Designing a minibinder against a Bacteroidales restriction endonuclease

The binder covers a largely hydrophobic surface of a restriction endonuclease from Bacteroidales. This surface is formed by two helical stretches, one of them near the C-terminus, with charged residues along its edges. The binder is a 70-residue miniprotein that meets it with strands, loops and helices. All structures and binding effects described here are computed, not measured.

Target sequence: MKDVCQLTDGEKKIGKGICLDAKYLRGKSSANVLNKGKFVYNGDNIILVDGENSGEVFTVPQDGYMGSTFKQLWLSSVMWKPYILAFILFYKEELRNSKRGAAIPHLNKELFYNLLIGIPPLAEQKRIACQINNLFQLIK

Starting binder: EPKMKAKKIGDYLIVTIKSKKSSLRLIYDLKTKKVVPRLYNKNGKKLEKKIEKKFGNDLSDLLEFFKYFV

Predicted structure:
Amino acid sequence: MKDVCQLTDGEKKIGKGICLDAKYLRGKSSANVLNKGKFVYNGDNIILVDGENSGEVFTVPQDGYMGSTFKQLWLSSVMWKPYILAFILFYKEELRNSKRGAAIPHLNKELFYNLLIGIPPLAEQKRIACQINNLFQLIK
Amino acid sequence: EPKMKAKKIGDYLIVTIKSKKSSLRLIYDLKTKKVVPRLYNKNGKKLEKKIEKKFGNDLSDLLEFFKYFV
Repeated sequence: MKDVCQLTDGEKKIGKGICLDAKYLRGKSSANVLNKGKFVYNGDNIILVDGENSGEVFTVPQDGYMGSTFKQLWLSSVMWKPYILAFILFYKEELRNSKRGAAIPHLNKELFYNLLIGIPPLAEQKRIACQINNLFQLIK
Repeated sequence: EPKMKAKKIGDYLIVTIKSKKSSLRLIYDLKTKKVVPRLYNKNGKKLEKKIEKKFGNDLSDLLEFFKYFV
């Protein structure tokens, strides 16, 4: 996993931009405006690393500053994005390190980087991702 | 959001995919490379196997992939 996917901090930037926090990305709030932070671009992937929904992945819908509970996902060019996102979903419950009732859940970064992922040819990655999606449609 | 789990028991890889309404269990024999899909409703009752033919040949590559997860 470490060789093909990394948790990154986006681009340090100064200037007006929309805050892409989890509430906004779920459509539950209006966006706040920030003057600096860790900037991400439309189409980037970001993952929650803190809170009850740690391990949830979003596709950034517009340029802006990612919220403090996020990390950006860097993906190697050898990876088909839906394939590696399905792999993260498969491990989401294990990656969500929840301590007994007093602790806020967080992403287990050590486990994340130490996960073993197969890297078949790109065409095979696309077929596997398609097959997983087809299975999800059958059990709706 | 569906949930996915895989478990190896002897020479079998068992992949379970769950939703709120149903679950799908794929039983993969690592020796013969044969896949048996089983579909269950939310009460755990096995449903009729109308989809069994659709899964047999197309899933071996996916299940070889899941072998590395266990």

Each round makes one or more replacements in the incumbent, the best design up to that point, and is judged against it. Residues numbered 70 or below are the binder's, and all higher numbers mentioned are the target's.

Q: Round 1 makes the replacement K3S, in the binder's first strand. What does the shorter side chain do?

A: It is predicted to be beneficial, and K3S is carried forward. K3 only grazes target E93, and S3 is similarly distant from L89, E93 and F136. Nearby, binder E1 gains a salt bridge to R96 and the P2 backbone a hydrogen bond to K92, while P2 leaves F136. Any benefit seems to be indirect.

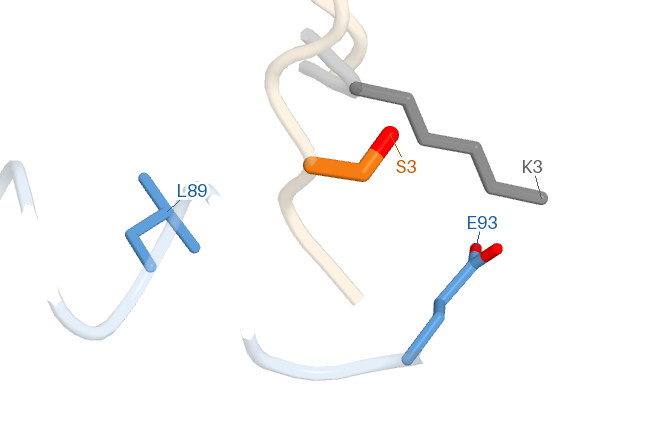
K3S beside target L89 and E93, with the old side chain in gray, the new one in orange and target residues in blue. Here and below, any dashes link polar atoms that lie close in one sampled model; some don't hold up in repeat predictions, and the text doesn't count them.

Q: Round 2 tries M4V, next along the strand. How does valine compare with methionine?

A: The change is predicted to be strongly beneficial and joins the incumbent. M4 lies against target A86, L89, F90 and I132, whereas V4 meets F90, L135 and F136. The binder repositions, giving up its contacts with K92 and bringing P2 against I139 and K140, and K50 against L138. A shorter side chain may let it settle along the target's C-terminal helix.

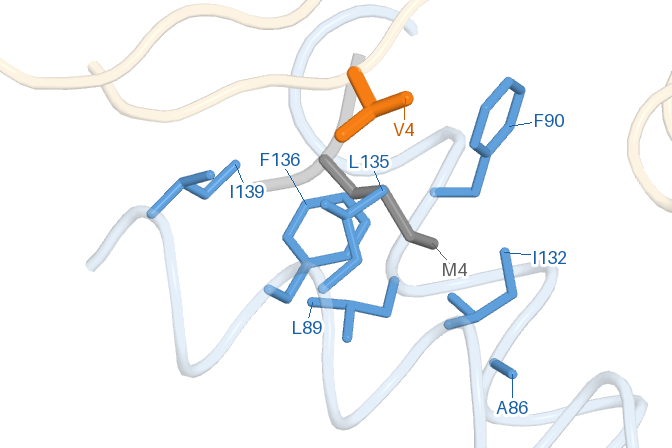
M4V among target A86, L89, F90, I132, L135 and F136.

Q: What follows from I51L, in the binder's first helix, in round 3?

A: A strongly deleterious effect is predicted. I51 rests on target L138, but L51 finds no lasting partner. The binder moves, and K50 also loses L138. The two side chains are equally hydrophobic, so the difference probably lies in their branching.

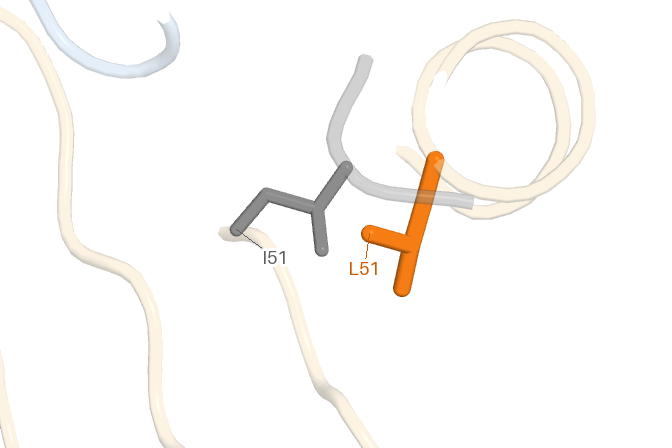
I51L, with the old binder superposed on the new pose and no target residue near enough to draw.

Q: Round 4 combines F55Y, in the first helix, with V70E at the C-terminus. How does the pair fare?

A: It is predicted to be strongly deleterious. F55 lies across target Q131, N134 and L135, while Y55 reaches only L138 in a displaced binder. Position 70 just brushes Y91 either way. The added hydroxyl may fit poorly against the helix, but the new charge could also contribute.

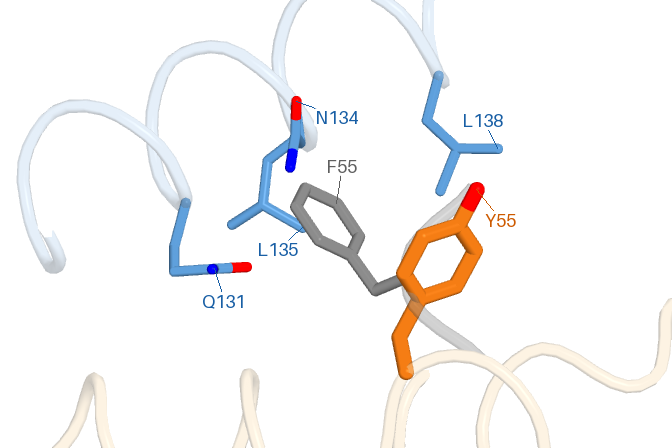
F55Y with target Q131, N134, L135 and L138.

Q: In round 5, what comes of A6S/Y68H, in the first strand and second helix?

A: The prediction is strongly deleterious. S6 loses alanine's contact with target F90. Y68 sits against G118, P120 and I128, with a backbone-to-backbone hydrogen bond to G118, whereas H68 ends up by F87 and Y91 as the binder shifts. Both replacements reduce hydrophobic character, and either could be responsible.

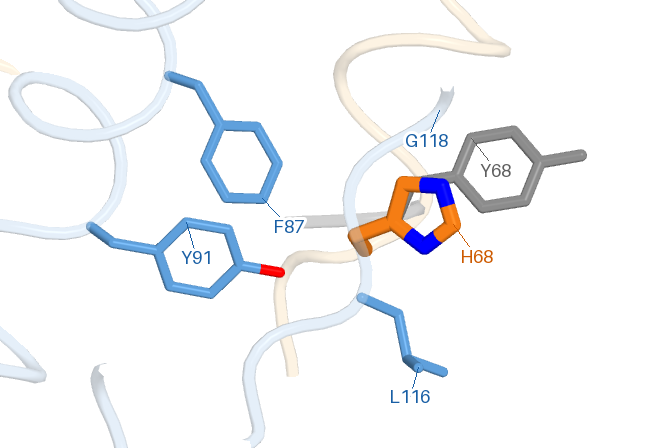
Y68H near target F87, Y91, L116 and G118, with the old binder superposed on the new pose.

Q: Round 6 pairs E1Q, at the N-terminus, with A6M. What is the effect?

A: Together they are predicted to be strongly deleterious. Position 1 remains at the fringe of target E93, and M6 touches F90 as alanine does. Elsewhere, I17 loses L135, K54 loses L138 and L62 loses Q131. Methionine's bulk may loosen the fit, though its effect cannot be separated from that of E1Q.

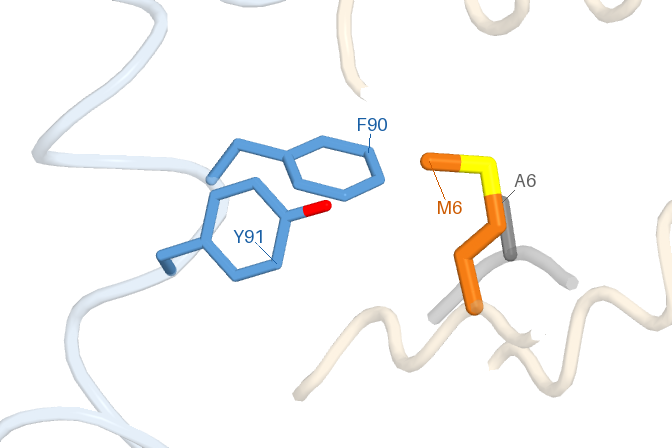
A6M beside target F90 and Y91.

Q: Round 7 places an aromatic ring in the first helix with K54Y. What happens?

A: This is predicted to be strongly deleterious. K54 lies along target N134 and L138, but Y54 holds on to neither. The binder slides, taking P2 off I139 and K140, and V4 off L135. Lysine's flexible hydrocarbon stem probably follows this surface better than a rigid ring can.

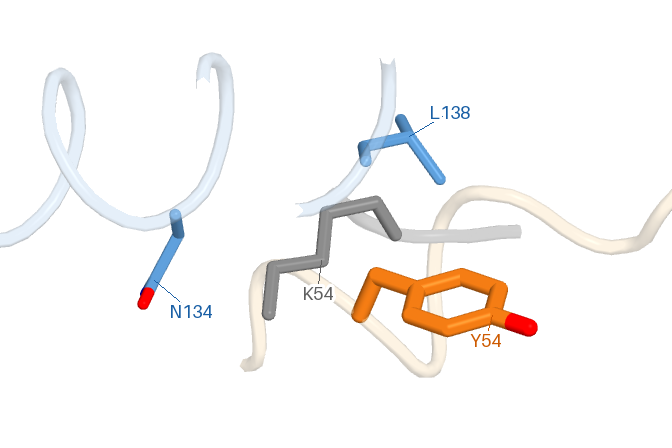
K54Y with target N134 and L138.

Q: What does F69Q, in the second helix, do in round 8?

A: Its predicted effect is strongly deleterious. F69 nestles among target Y83, A86, F87, F90, I128 and I132, and its backbone hydrogen-bonds to Y91. With glutamine, the binder cannot be placed reliably, so no new contacts can be described. A polar amide is likely a poor match for so hydrophobic a pocket.

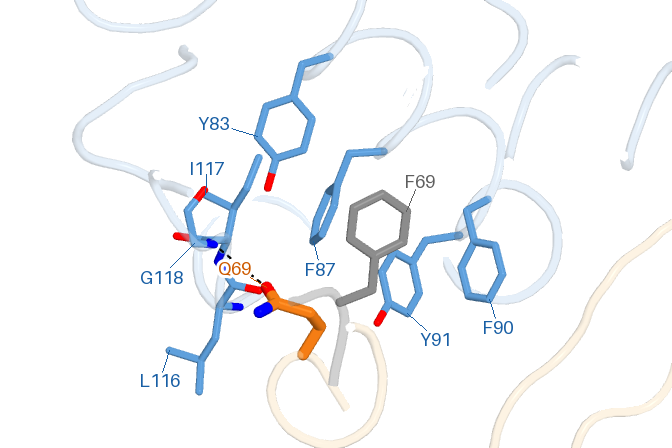
F69Q with target Y83, F87, F90, Y91 and L116 to G118.

Q: Round 9 tests F69Y. How does tyrosine do at this position?

A: It too is predicted to be strongly deleterious. The binder shifts and Y69 sits outside the pocket, touching target Y91 and hydrogen-bonding to E94. The pocket apparently cannot accommodate the hydroxyl, and the new bond does not make up for the lost packing.

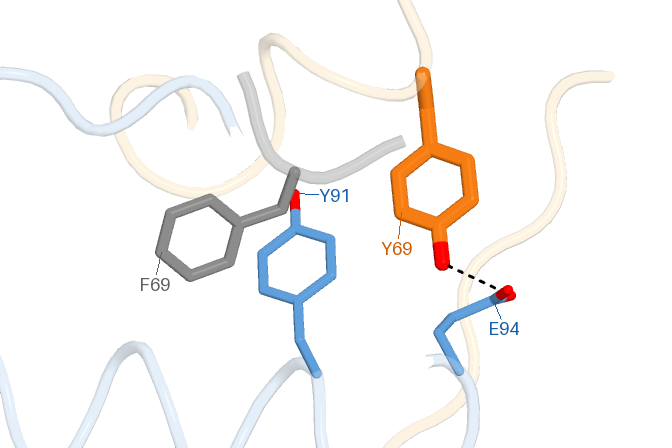
F69Y near target Y91 and E94, with the old binder superposed on the new pose.

Q: Round 10 changes both neighbours with Y68F/F69E. What results?

A: A strongly deleterious outcome is predicted. The binder rearranges, F68 moves from the G118 loop to target F90 and Y91, and E69 makes no consistent contact. Burying a charge in the pocket would be costly, which fits the preceding rounds, but the contribution of Y68F is unknown.

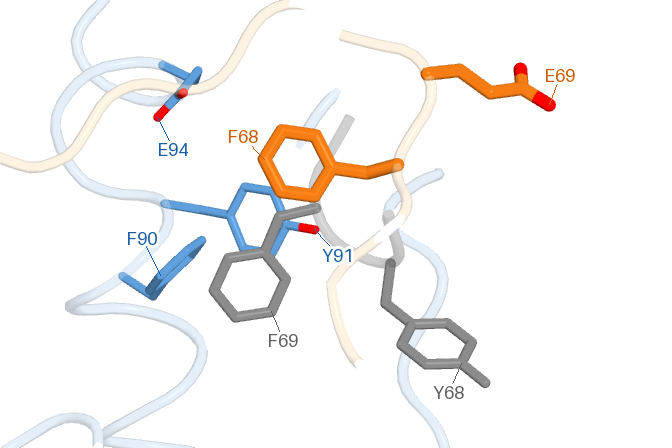
Y68F/F69E near target F90, Y91 and E94, with the old binder superposed on the new pose.

Q: Round 11 adds a carbon in the first strand with V4I. Does it matter?

A: The replacement is predicted to be neutral, and V4 stays. I4 keeps target F90, L135 and F136 and also reaches I139, while I51 gains L135 and I17 loses it. There seems to be room for the extra carbon but little to gain from it.

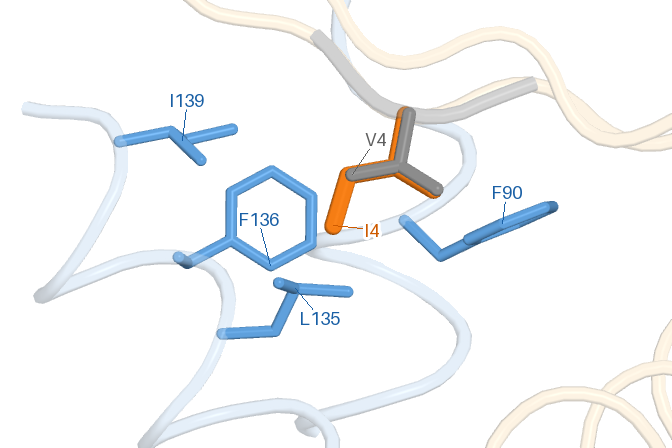
V4I among target F90, L135, F136 and I139.

Q: What about V4G/F65N, in the first strand and second helix, in round 12?

A: This pair is predicted to be neutral and is not kept. G4 trades side-chain packing for a backbone-to-backbone hydrogen bond with target F90. N65 retains phenylalanine's contact with I128 but not with R127. The A6 backbone gains a hydrogen bond to Y91, and K18 a salt bridge to E93, so new polar contacts may offset the lost packing.

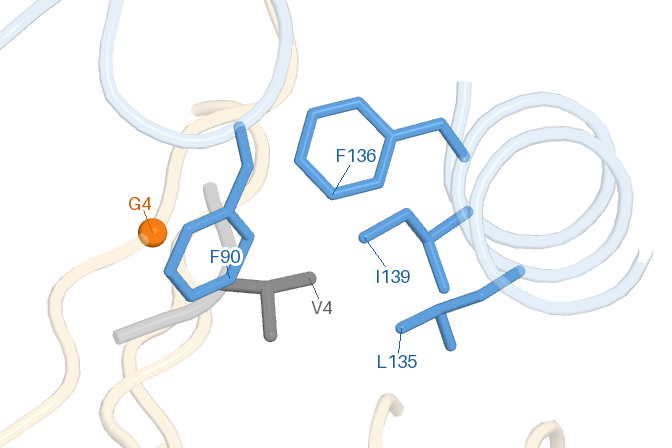
V4G with target F90, L135, F136 and I139.

Q: Round 13 makes D58A/F65I, both in the second helix. How do they fare?

A: They are predicted to be strongly deleterious. Position 58 stays peripheral, skimming target Q131 before and L135 and L138 after. Position 65 moves from R127 and I128 to F90 and I132, and the repositioned binder loses its K50 and I51 contacts with L138. Isoleucine may favor a different placement, but D58A could equally be involved.

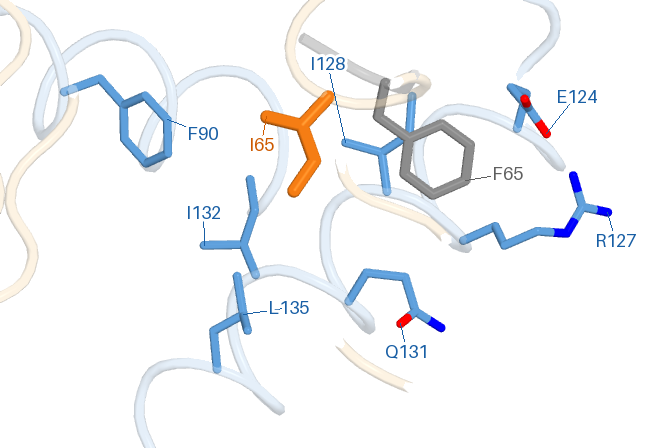
F65I with target F90, R127, I128, Q131, I132 and L135.

Q: Round 14 tries F69M. What does a flexible hydrophobic side chain do here?

A: It is predicted to be deleterious, though less so than glutamine or tyrosine. M69 keeps target F87, F90, I132 and the backbone bond to Y91, but loses Y83, A86 and I128. Methionine seems to suit the pocket's chemistry without filling it as phenylalanine does.

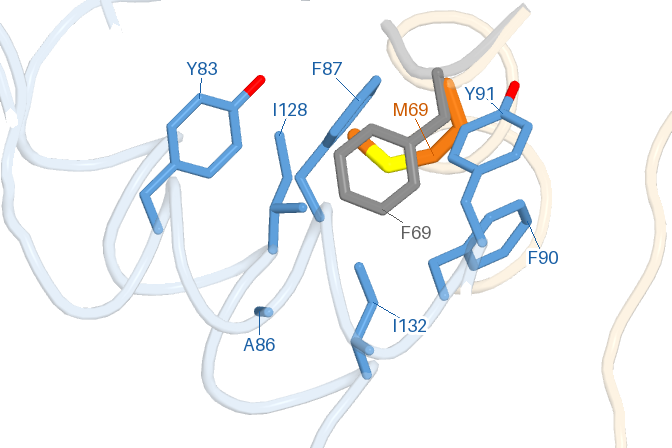
F69M among target Y83, A86, F87, F90, Y91, I128 and I132.

Q: Round 15 joins Y40K, in a loop, with F65Y. What is the outcome?

A: The pair is predicted to be beneficial, and both replacements enter the incumbent. Position 40 has no stable target contact before or after. Y65 keeps I128 and exchanges R127 for E124 and Q131, while I51 gains L135. Tyrosine plausibly suits this partly polar edge, although neither replacement is tested alone.

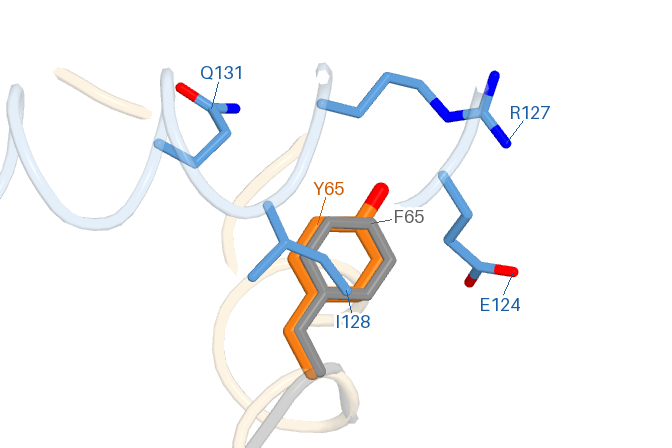
F65Y with target E124, R127, I128 and Q131.

Q: Round 16 restores the original lysine with S3K. What does it do now?

A: The predicted effect is neutral, so S3 remains. Serine only skirts the target, whereas K3 forms a salt bridge with E93, and K5 gains one with E94. Meanwhile Y65 loses E124 and F69 loses I128. The advantage of serine in round 1 appears to depend on the rest of the design.

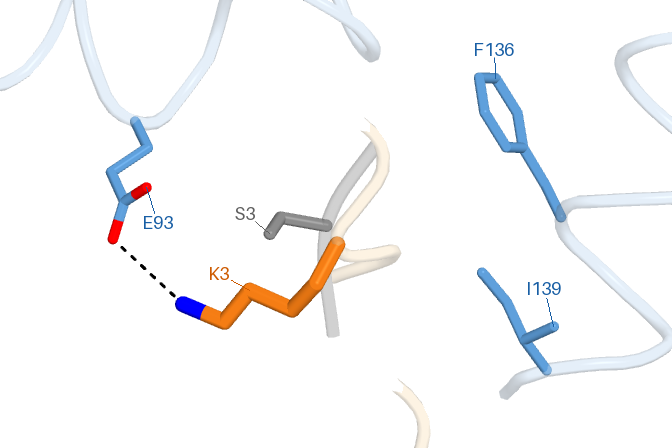
S3K near target E93, F136 and I139.

Q: How does a negative charge, Y65E, fare in round 17?

A: It is predicted to be deleterious. E65 keeps target I128 and forms a salt bridge with R127, but loses tyrosine's contact with Q131 and sits near the like-charged E124. K5 also loses its salt bridge to E93. Repulsion and the missing ring may outweigh the new charge pair.

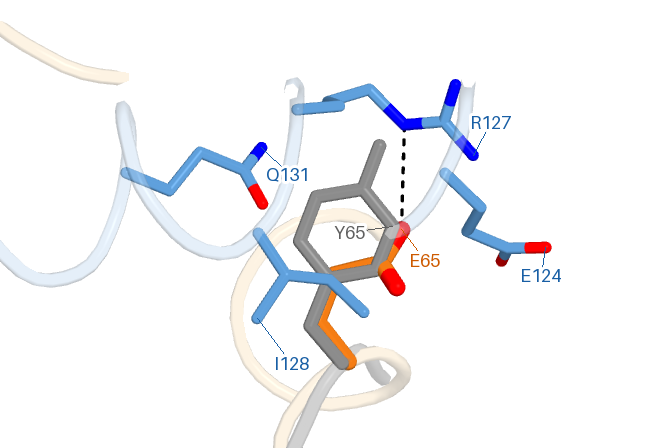
Y65E with target E124, R127, I128 and Q131.

Q: Round 18 tries the opposite charge in K5N/Y65R, which also alters the first strand. What follows?

A: Again the prediction is deleterious. R65 keeps tyrosine's partners, adding a salt bridge to target E124 and a hydrogen bond to Q131, but lies close to the positive R127. N5 exchanges the E93 salt bridge for a hydrogen bond to E94. Either charge at position 65 seems to meet a repelling neighbour, though K5N may share the cost.

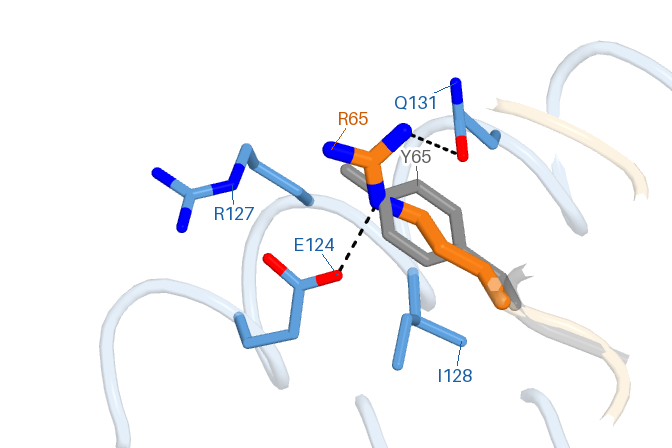
Y65R with target E124, R127, I128 and Q131.

Q: Round 19 makes Y68M/F69I. How do aliphatic side chains compare with the rings?

A: They are predicted to be strongly deleterious. The incumbent holds Y68 against the target's G118 loop and F69 in the pocket, but this variant yields no dependable arrangement. Hydrophobicity alone seems insufficient, although the effects of the two replacements cannot be separated.

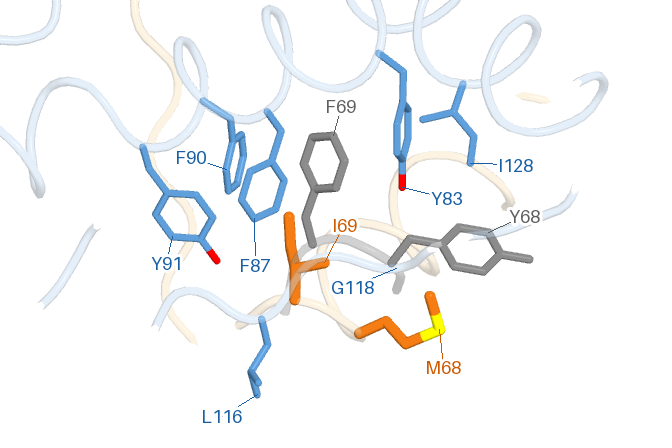
Y68M/F69I with target Y83, F87, F90, Y91, L116, G118 and I128.

The best design overall is the incumbent from round 15, carrying K3S/M4V/Y40K/F65Y. It is predicted to bind far better than the starting design, and its interface is modelled with confidence.

Final binder: EPSVKAKKIGDYLIVTIKSKKSSLRLIYDLKTKKVVPRLKNKNGKKLEKKIEKKFGNDLSDLLEYFKYFV

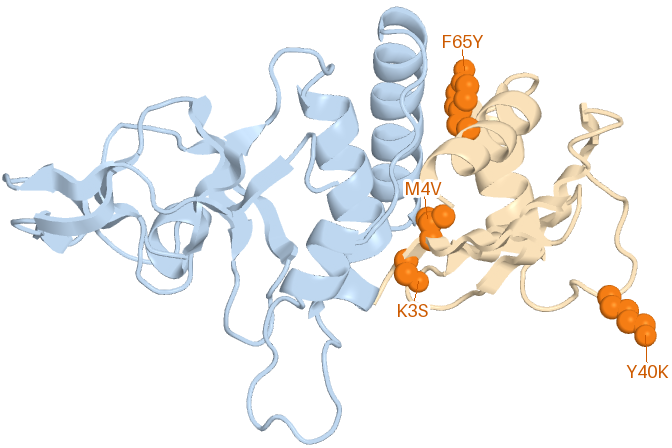
The final complex, with the target in pale blue, the binder in pale orange and side chains that differ from the start as orange spheres.

The predictions favor, above all, phenylalanine at binder position 69, filling the pocket of target Y83, A86, F87, F90, I128 and I132. Methionine costs less than the other alternatives, and polar groups are best avoided. Beside it, Y68 covers the G118 loop and F66 meets F90 and I132. Every variant that changes Y68 fares poorly, though each carries a second replacement.

Along the target's C-terminal helix, the predictions favor valine or isoleucine over methionine at position 4, isoleucine over leucine at 51, and lysine over tyrosine at 54. Evidence from paired replacements also supports keeping F55 there, and A6 against F90.

At position 65, between target E124 and R127, the predictions favor an uncharged side chain, with tyrosine in the best design. Across the interface, they reward well-fitted hydrophobic packing more consistently than added salt bridges or hydrogen bonds.